The target was a putative transcriptional regulator: MNVGKSIKVALAQKGMSQVELSKRMGFTHTWVSALANKKKASTATIEALATQFDMKVSEFIGLGED

The starting binder was an antibody Fv, numbered sequentially along each chain: VH: QVQLVQSGAEVKKPGASVKVSCKAFGYTFTDFSIHWVRQAPGQGLEWVGWIEASDGNTKYAQKFQGRVTMTRDTSISTAYMELSRLRSDDTAVYYCAREDTRGSTTAFDVWGQGTMVTVSS VL: DIQMTQSPSSVSASVGDRVTIACRASQDIDDIFNWYQQRPGKAPQLLIYAADDLESGVPSRFSGSGSGTDFTLTINSLQPEDFATYYCQQPFMLTSTFGGGTKLEIK

Predicted starting complex, target first:
Amino acid sequence: MNVGKSIKVALAQKGMSQVELSKRMGFTHTWVSALANKKKASTATIEALATQFDMKVSEFIGLGED
Amino acid sequence: QVQLVQSGAEVKKPGASVKVSCKAFGYTFTDFSIHWVRQAPGQGLEWVGWIEASDGNTKYAQKFQGRVTMTRDTSISTAYMELSRLRSDDTAVYYCAREDTRGSTTAFDVWGQGTMVTVSS
Amino acid sequence: DIQMTQSPSSVSASVGDRVTIACRASQDIDDIFNWYQQRPGKAPQLLIYAADDLESGVPSRFSGSGSGTDFTLTINSLQPEDFATYYCQQPFMLTSTFGGGTKLEIK
Repeated sequence: MNVGKSIKVALAQKGMSQVELSKRMGFTHTWVSALANKKKASTATIEALATQFDMKVSEFIGLGED
Repeated sequence: QVQLVQSGAEVKKPGASVKVSCKAFGYTFTDFSIHWVRQAPGQGLEWVGWIEASDGNTKYAQKFQGRVTMTRDTSISTAYMELSRLRSDDTAVYYCAREDTRGSTTAFDVWGQGTMVTVSS
Repeated sequence: DIQMTQSPSSVSASVGDRVTIACRASQDIDDIFNWYQQRPGKAPQLLIYAADDLESGVPSRFSGSGSGTDFTLTINSLQPEDFATYYCQQPFMLTSTFGGGTKLEIK
């Protein structure tokens, strides 16, 4: 599991920048950058991210596997 | 040297407004957000909100919605916090702080010296 | 909002003592958790980030532990300059919140 990789792959698949993600989630740009460095996260964090990308949790986690 | 320098102490009457400035030195101002945190005498820290220096986007704590406005002027690397309709319980030291990454989280790594705002009749 | 409950509110201790301060989050925040030190009359300073990582220049007698909801700051062999107020912070999920603080006083 690599939550940061999942975020980066999801952004690329959706054609979305980290700046756009920050605006949609109500986060600072710095906070979004920190999320992109996470390897593991709680279920709550993963669910919030998957919801933002309109994905199932399993789909979102799967993006960071390799 | 990275530094945040705030404007001087203010004394205000209830119902007035105050505007506190926070000038950044030694780093690229537009790469970071500035957070505002206040501390009433003898009390703890209370987060007020943040402003994104690059685009001016803001977020405020619900308690301050409708009374606080955060702005910035990128030409002079300065952030501002304006609090309106002041009451005596707004008496506090107001700090600005820079948010920076720390591993997989963020933290306030640089703080201004604080600005005392006193609200009294 | 995530509530941060800090305990105790104050501690009386002597130079050389070991002190432990606790902070509990109302929901799971992983290791997205910081400690700040505020000396009297000064701005807060970052002490520990990501629950257990020391900020540059912080003495090794400080340590942090925990993840999820329960976090601990430990000061080994307390020094005179450590008498201050300590705040926990979660910088996670829409808003930042601080614990109520723990004032560490000389006995």

All structures and binding outcomes described here were computed predictions, and none was measured in an assay.

The first mutant carried light-chain D28T, and its predicted binding strength held about steady. Asp28, in CDR-L1, had only grazed target Ser42, and threonine made no lasting contact with the target. A charge at the rim of the interface apparently contributed little. The starting sequence remained the working design.

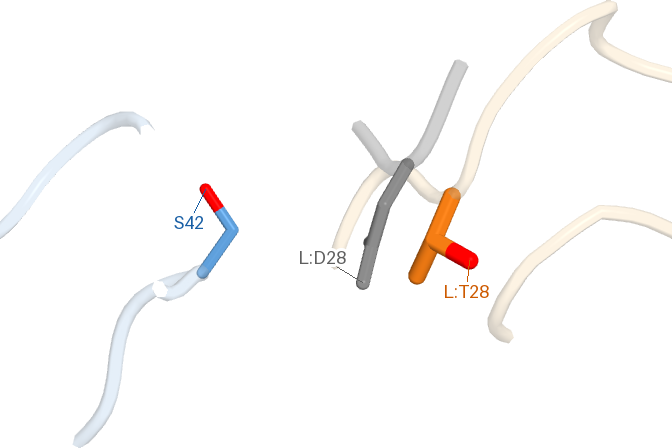
Light-chain D28T is shown near target Ser42, with the old side chain in gray, the new one in orange and the target residue in blue. The close-ups each come from a single predicted structure, whose polar contacts are dashed; the text follows the consensus of the predictions, so the two can differ.

With heavy-chain T105S, computed affinity was similar to that of the working design. Threonine and serine at this CDR-H3 position both lay at the fringe of target Trp31 and Ala34. The swap kept the hydroxyl and removed a methyl group that seemed to do little for binding. It was not carried forward.

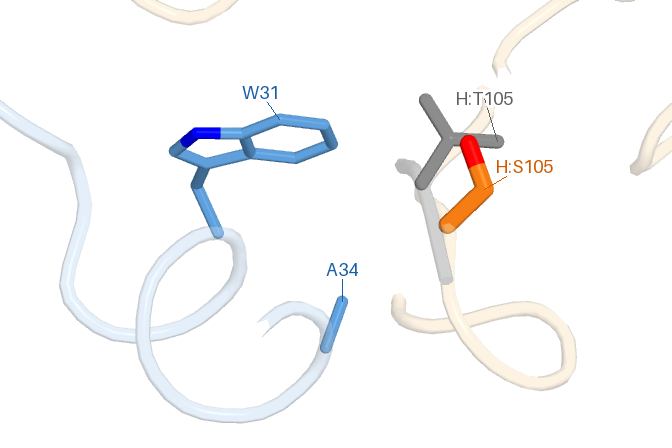
Heavy-chain T105S is shown with target Trp31 and Ala34.

For light-chain F92W, modelled binding looked far weaker than for the working design. Phe92, in CDR-L3, had rested against Trp31 on a target helix, whereas the mutant could not be placed reliably on the target. Tryptophan is also aromatic, but its fused rings may have been too broad for the space. Phenylalanine stayed.

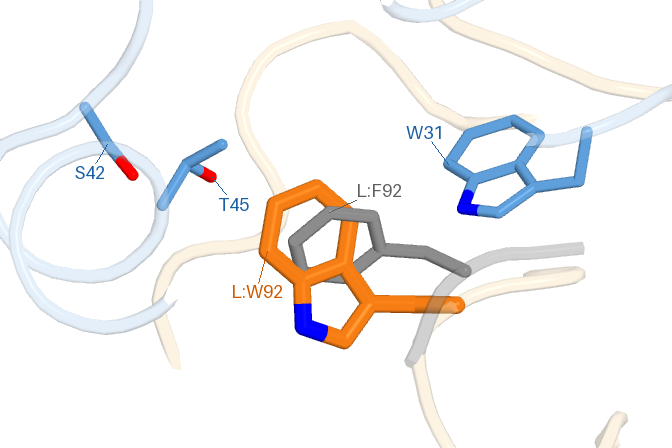
Light-chain F92W is laid onto the earlier design's pose, with target Trp31, Ser42 and Thr45.

Next came heavy-chain D55W, which was predicted to reduce binding sharply. Asp55, in CDR-H2, had formed a salt bridge with target Lys23, and with tryptophan no dependable binding arrangement emerged. The swap removed a complementary charge and added a large ring system, either of which could have contributed. It was set aside.

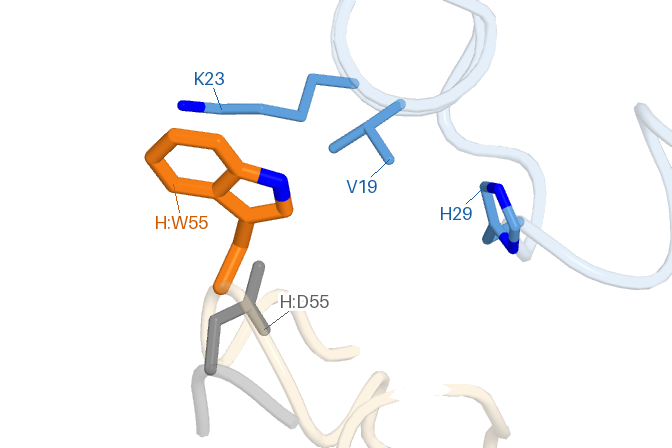
Heavy-chain D55W is shown with target Val19, Lys23 and His29.

With light-chain D30S in place, the binder was expected to hold the target less well. Asp30, in CDR-L1, had sat against Ala41 in a target loop and hydrogen-bonded to the backbone of neighbouring Ser42. The mutant's position on the target was uncertain. Serine can also form hydrogen bonds, but it probably lacked the reach or charge of the carboxylate, and Asp30 was retained.

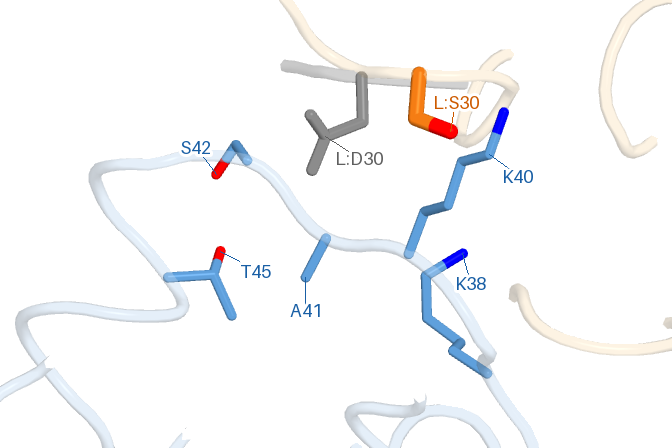
Light-chain D30S is shown with target Lys38, Lys40, Ala41, Ser42 and Thr45.

Against the working design, heavy-chain E52Y was predicted to make a much poorer binder. Glu52, in CDR-H2, had lain against target His29 and hydrogen-bonded to its backbone. The tyrosine mutant gave no trustworthy model of the complex. A rigid phenol presumably could not approach that backbone as a flexible side chain ending in a carboxylate could. The swap was dropped.

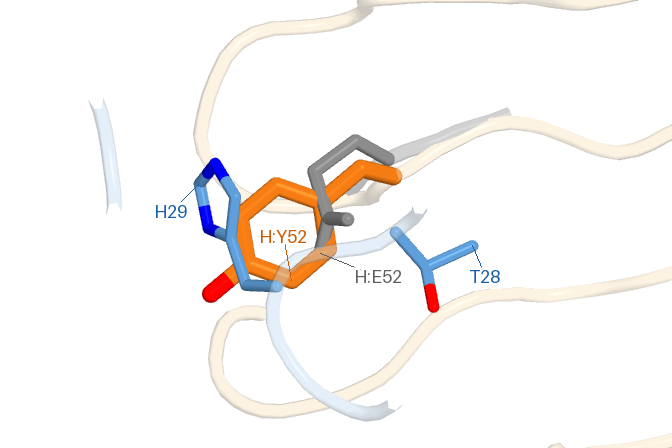
Heavy-chain E52Y is laid onto the earlier design's pose, with target Thr28 and His29.

For the heavy-chain D55H mutant, predicted binding strength fell. The aspartate that had paired with target Lys23 was gone, and the binding geometry was left in doubt. Histidine is polar and smaller than tryptophan, which might account for its milder penalty, but neither supplies a negative charge. Both results pointed to the value of the salt bridge, and Asp55 stayed.

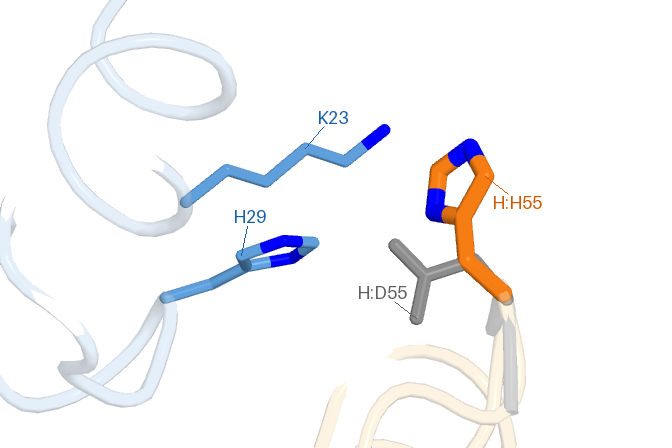
Heavy-chain D55H is laid onto the earlier design's pose, with target Lys23 and His29.

Heavy-chain E52S gave a computed affinity far below that of the working design. Where glutamate had engaged the backbone of target His29, serine yielded no well-defined complex. Since a small side chain fared as badly as tyrosine, crowding alone was an unlikely explanation. The position seemed to need glutamate's length, its carboxylate or both, and the working design was unchanged.

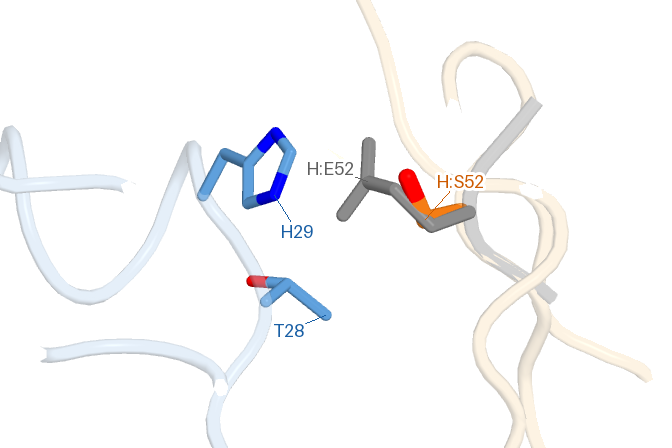
Heavy-chain E52S is laid onto the earlier design's pose, with target Thr28 and His29.

Modelled binding for light-chain I32F appeared stronger than for the working design. Ile32, in CDR-L1, had contacted target Trp31 and Lys38. Phenylalanine kept those partners and also reached target Leu35, while heavy-chain Ser104 came to rest against target Asn37. The larger, flat ring probably covered more of the nonpolar surface offered by the tryptophan, the leucine and the hydrocarbon stem of the lysine. This mutant became the working design.

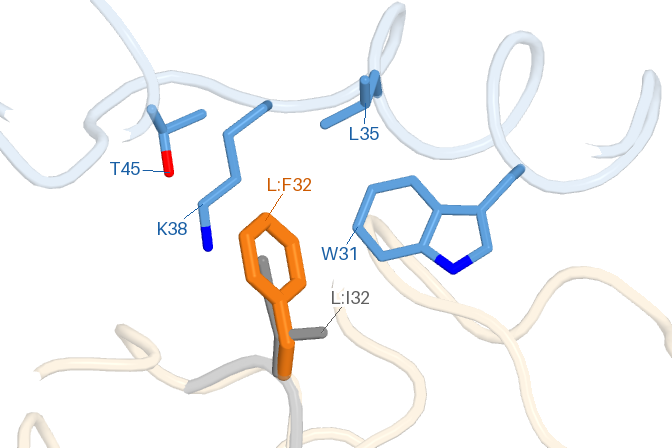
Light-chain I32F is shown with target Trp31, Leu35, Lys38 and Thr45.

Heavy-chain T101L was examined next, and the prediction was enhanced binding. In the working design, Thr101 of CDR-H3 had touched target Ala34, and leucine extended that contact to target Ser33. Small side chains such as these leave a shallow surface on a helix, which a longer nonpolar residue plausibly filled better. The swap joined I32F in the working design.

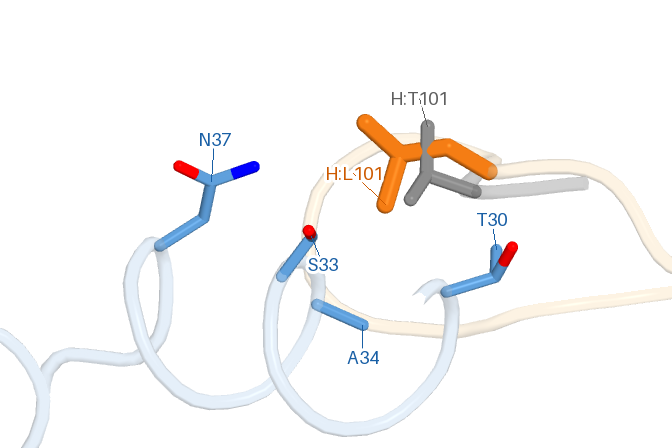
Heavy-chain T101L is shown with target Thr30, Ser33, Ala34 and Asn37.

With light-chain F92Y in place, the binder was expected to hold the target about as well as before. Phe92 had been leaning on target Trp31 and Thr45, whereas tyrosine hydrogen-bonded to target Ser42 and Thr45. Trading nonpolar contact for polar bonds seemed to come out even, so the site tolerated an added hydroxyl where it had not tolerated tryptophan. The working design kept phenylalanine.

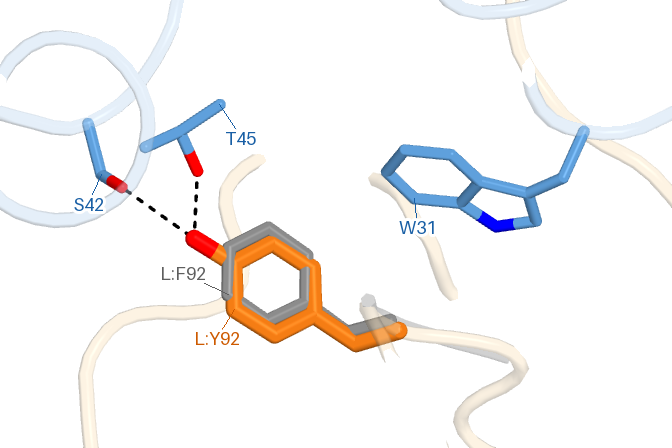
Light-chain F92Y is shown with target Trp31, Ser42 and Thr45.

Relative to the working design, heavy-chain E52T was predicted to leave a poorer binder. The hydrogen bond to the backbone of target His29 disappeared, and threonine merely brushed target Thr28 and His29. Like serine, it was probably too short to stand in for glutamate. The penalty was smaller than serine's, but the working design had changed in between, which prevented a direct comparison. Glu52 stayed.

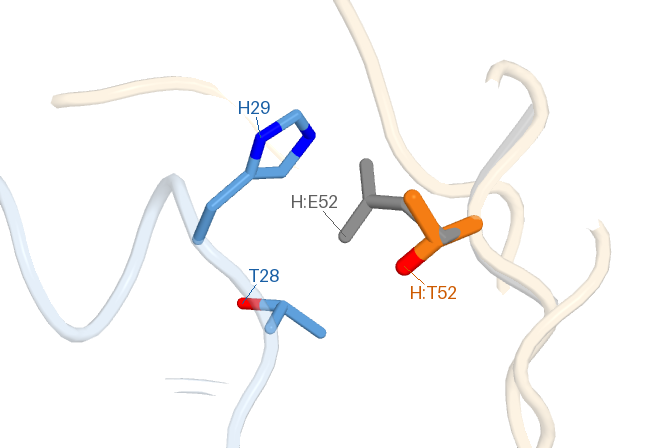
Heavy-chain E52T is shown with target Thr28 and His29.

For the mutant combining heavy-chain D100E with light-chain F92Y/L94G, predicted binding strength grew. Heavy-chain Glu100, in CDR-H3, stayed on the margin of target Thr30, as aspartate had. Light-chain Tyr92 again exchanged packing against target Trp31 and Thr45 for hydrogen bonds to Ser42 and Thr45. In the same CDR-L3 loop, Leu94 had pressed against target Phe27, while glycine only skimmed Gly26 and Phe27.

Elsewhere, heavy-chain Lys59 gained a hydrogen bond to the backbone of target Gly26, and the backbone of light-chain Pro91 gained one to target Trp31. Removing the leucine side chain may have let the partners settle closer, but no single swap could be credited, and F92Y alone had been neutral. All three entered the working design.

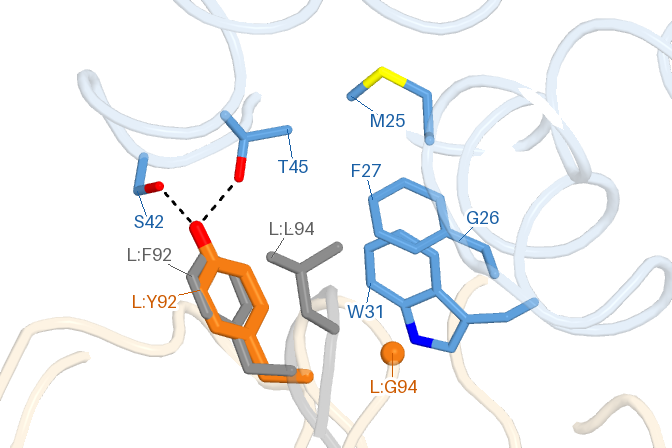
Light-chain F92Y/L94G is shown with target Met25, Gly26, Phe27, Trp31, Ser42 and Thr45.

With heavy-chain S33H, computed affinity was lower than that of the working design. This CDR-H1 serine had contacted target Thr28, and histidine reached His29 as well. The backbone of heavy-chain Asp31 gained a hydrogen bond to target His29, and salt bridges appeared from heavy-chain Glu52 to target Lys23 and from light-chain Asp30 to target Lys38.

However, heavy-chain Trp50 lost its hold on target Gly26 and Phe27, and Glu52 lost its bond to the target His29 backbone. The bulkier side chain apparently displaced interactions worth more than those it created. Serine was retained.

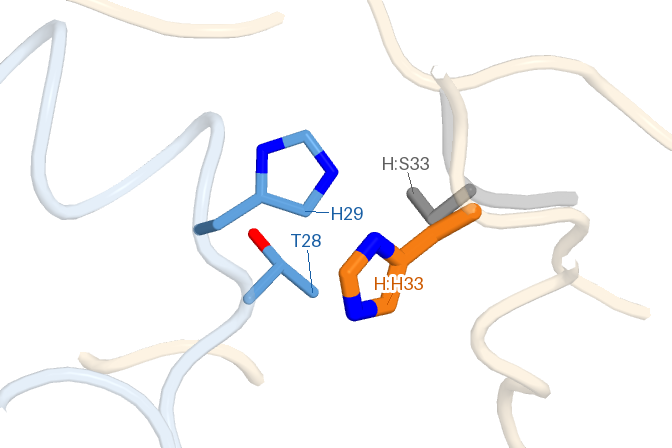
Heavy-chain S33H is shown with target Thr28 and His29.

Modelled binding for heavy-chain S54H seemed level with the working design. Ser54, in CDR-H2, had only slight contact with target His29, and histidine was just as loosely associated with target Val19, Lys23 and His29. Heavy-chain Glu52 gained contact with target Thr28, and both it and the backbone of heavy-chain Asp31 gained hydrogen bonds to target His29. The contacts did not explain why these additions brought no benefit. The swap was not kept.

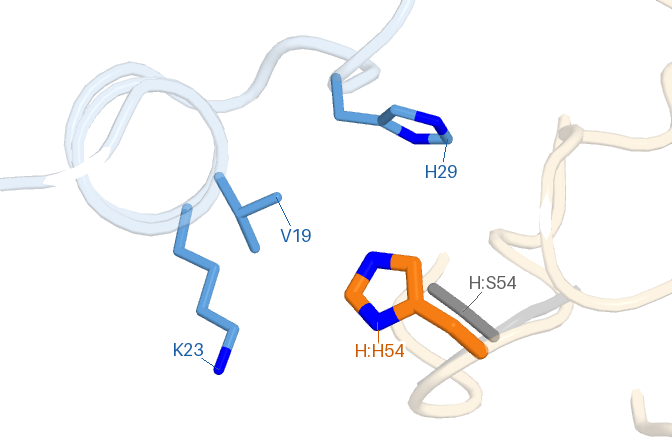
Heavy-chain S54H is shown with target Val19, Lys23 and His29.

For light-chain P91L, the prediction was improved binding. Proline and leucine at this CDR-L3 position both hydrogen-bonded to target Trp31 through the backbone, so the local contact did not explain the gain. Farther away, heavy-chain Asp55 gained a hydrogen bond to target His29, and heavy-chain Ser104 gained one through its backbone to target Lys38. Releasing proline's ring constraint may have allowed the loops to adjust. The swap was kept.

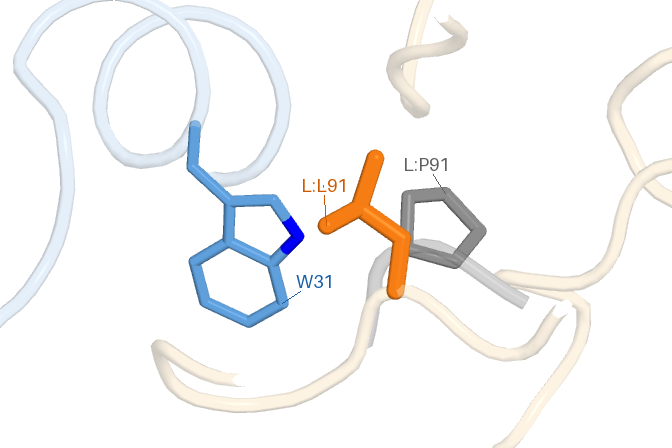
Light-chain P91L is shown with target Trp31.

That mutant was the best design overall and was predicted to bind far better than the start. It carried heavy-chain D100E/T101L and light-chain I32F/P91L/F92Y/L94G.

Its sequence was: VH: QVQLVQSGAEVKKPGASVKVSCKAFGYTFTDFSIHWVRQAPGQGLEWVGWIEASDGNTKYAQKFQGRVTMTRDTSISTAYMELSRLRSDDTAVYYCAREELRGSTTAFDVWGQGTMVTVSS VL: DIQMTQSPSSVSASVGDRVTIACRASQDIDDFFNWYQQRPGKAPQLLIYAADDLESGVPSRFSGSGSGTDFTLTINSLQPEDFATYYCQQLYMGTSTFGGGTKLEIK

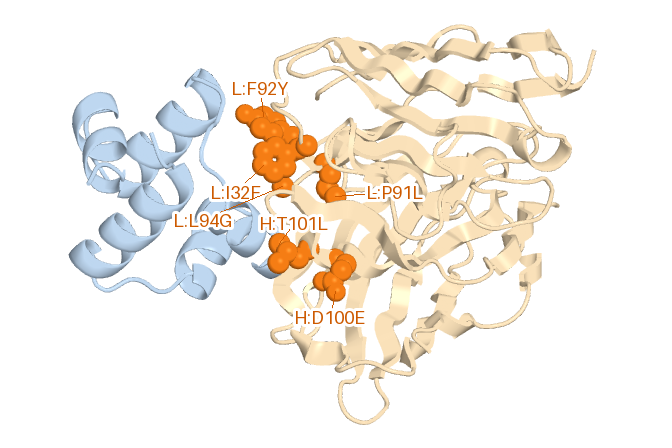
The whole final complex is shown with the target in pale blue, the binder in pale orange and the side chains that differ from the start as orange spheres.

The predictions favored well-placed acidic side chains: heavy-chain Glu52 at the backbone of target His29, heavy-chain Asp55 opposite target Lys23, and light-chain Asp30 at the target's Ala41–Ser42 loop. Light-chain Asp31 also paired with target Lys38, and heavy-chain Glu99 bonded to target Thr28, though neither was varied.

They also favored fuller nonpolar coverage of the helical surface, with phenylalanine at light-chain position 32 against target Trp31 and nearby Lys38, and leucine at heavy-chain position 101 over target Ser33 and Ala34. Heavy-chain Trp50 and Thr106 and light-chain Met93, all untested, added packing along the target from Gly26 to Trp31. In the light chain, leucine was preferred to proline at 91, either phenylalanine or tyrosine suited 92, and glycine at 94 was supported only in combination.

The changes predicted to weaken binding, and so best avoided, were replacing the carboxylates at heavy-chain 52 and 55 or light-chain 30, enlarging heavy-chain Ser33 to histidine, and putting tryptophan at light-chain 92. Swaps at the rim, at light-chain 28 and heavy-chain 54 and 105, made little computed difference. Overall, the predictions favored added packing that left the existing salt bridges and backbone hydrogen bonds in place.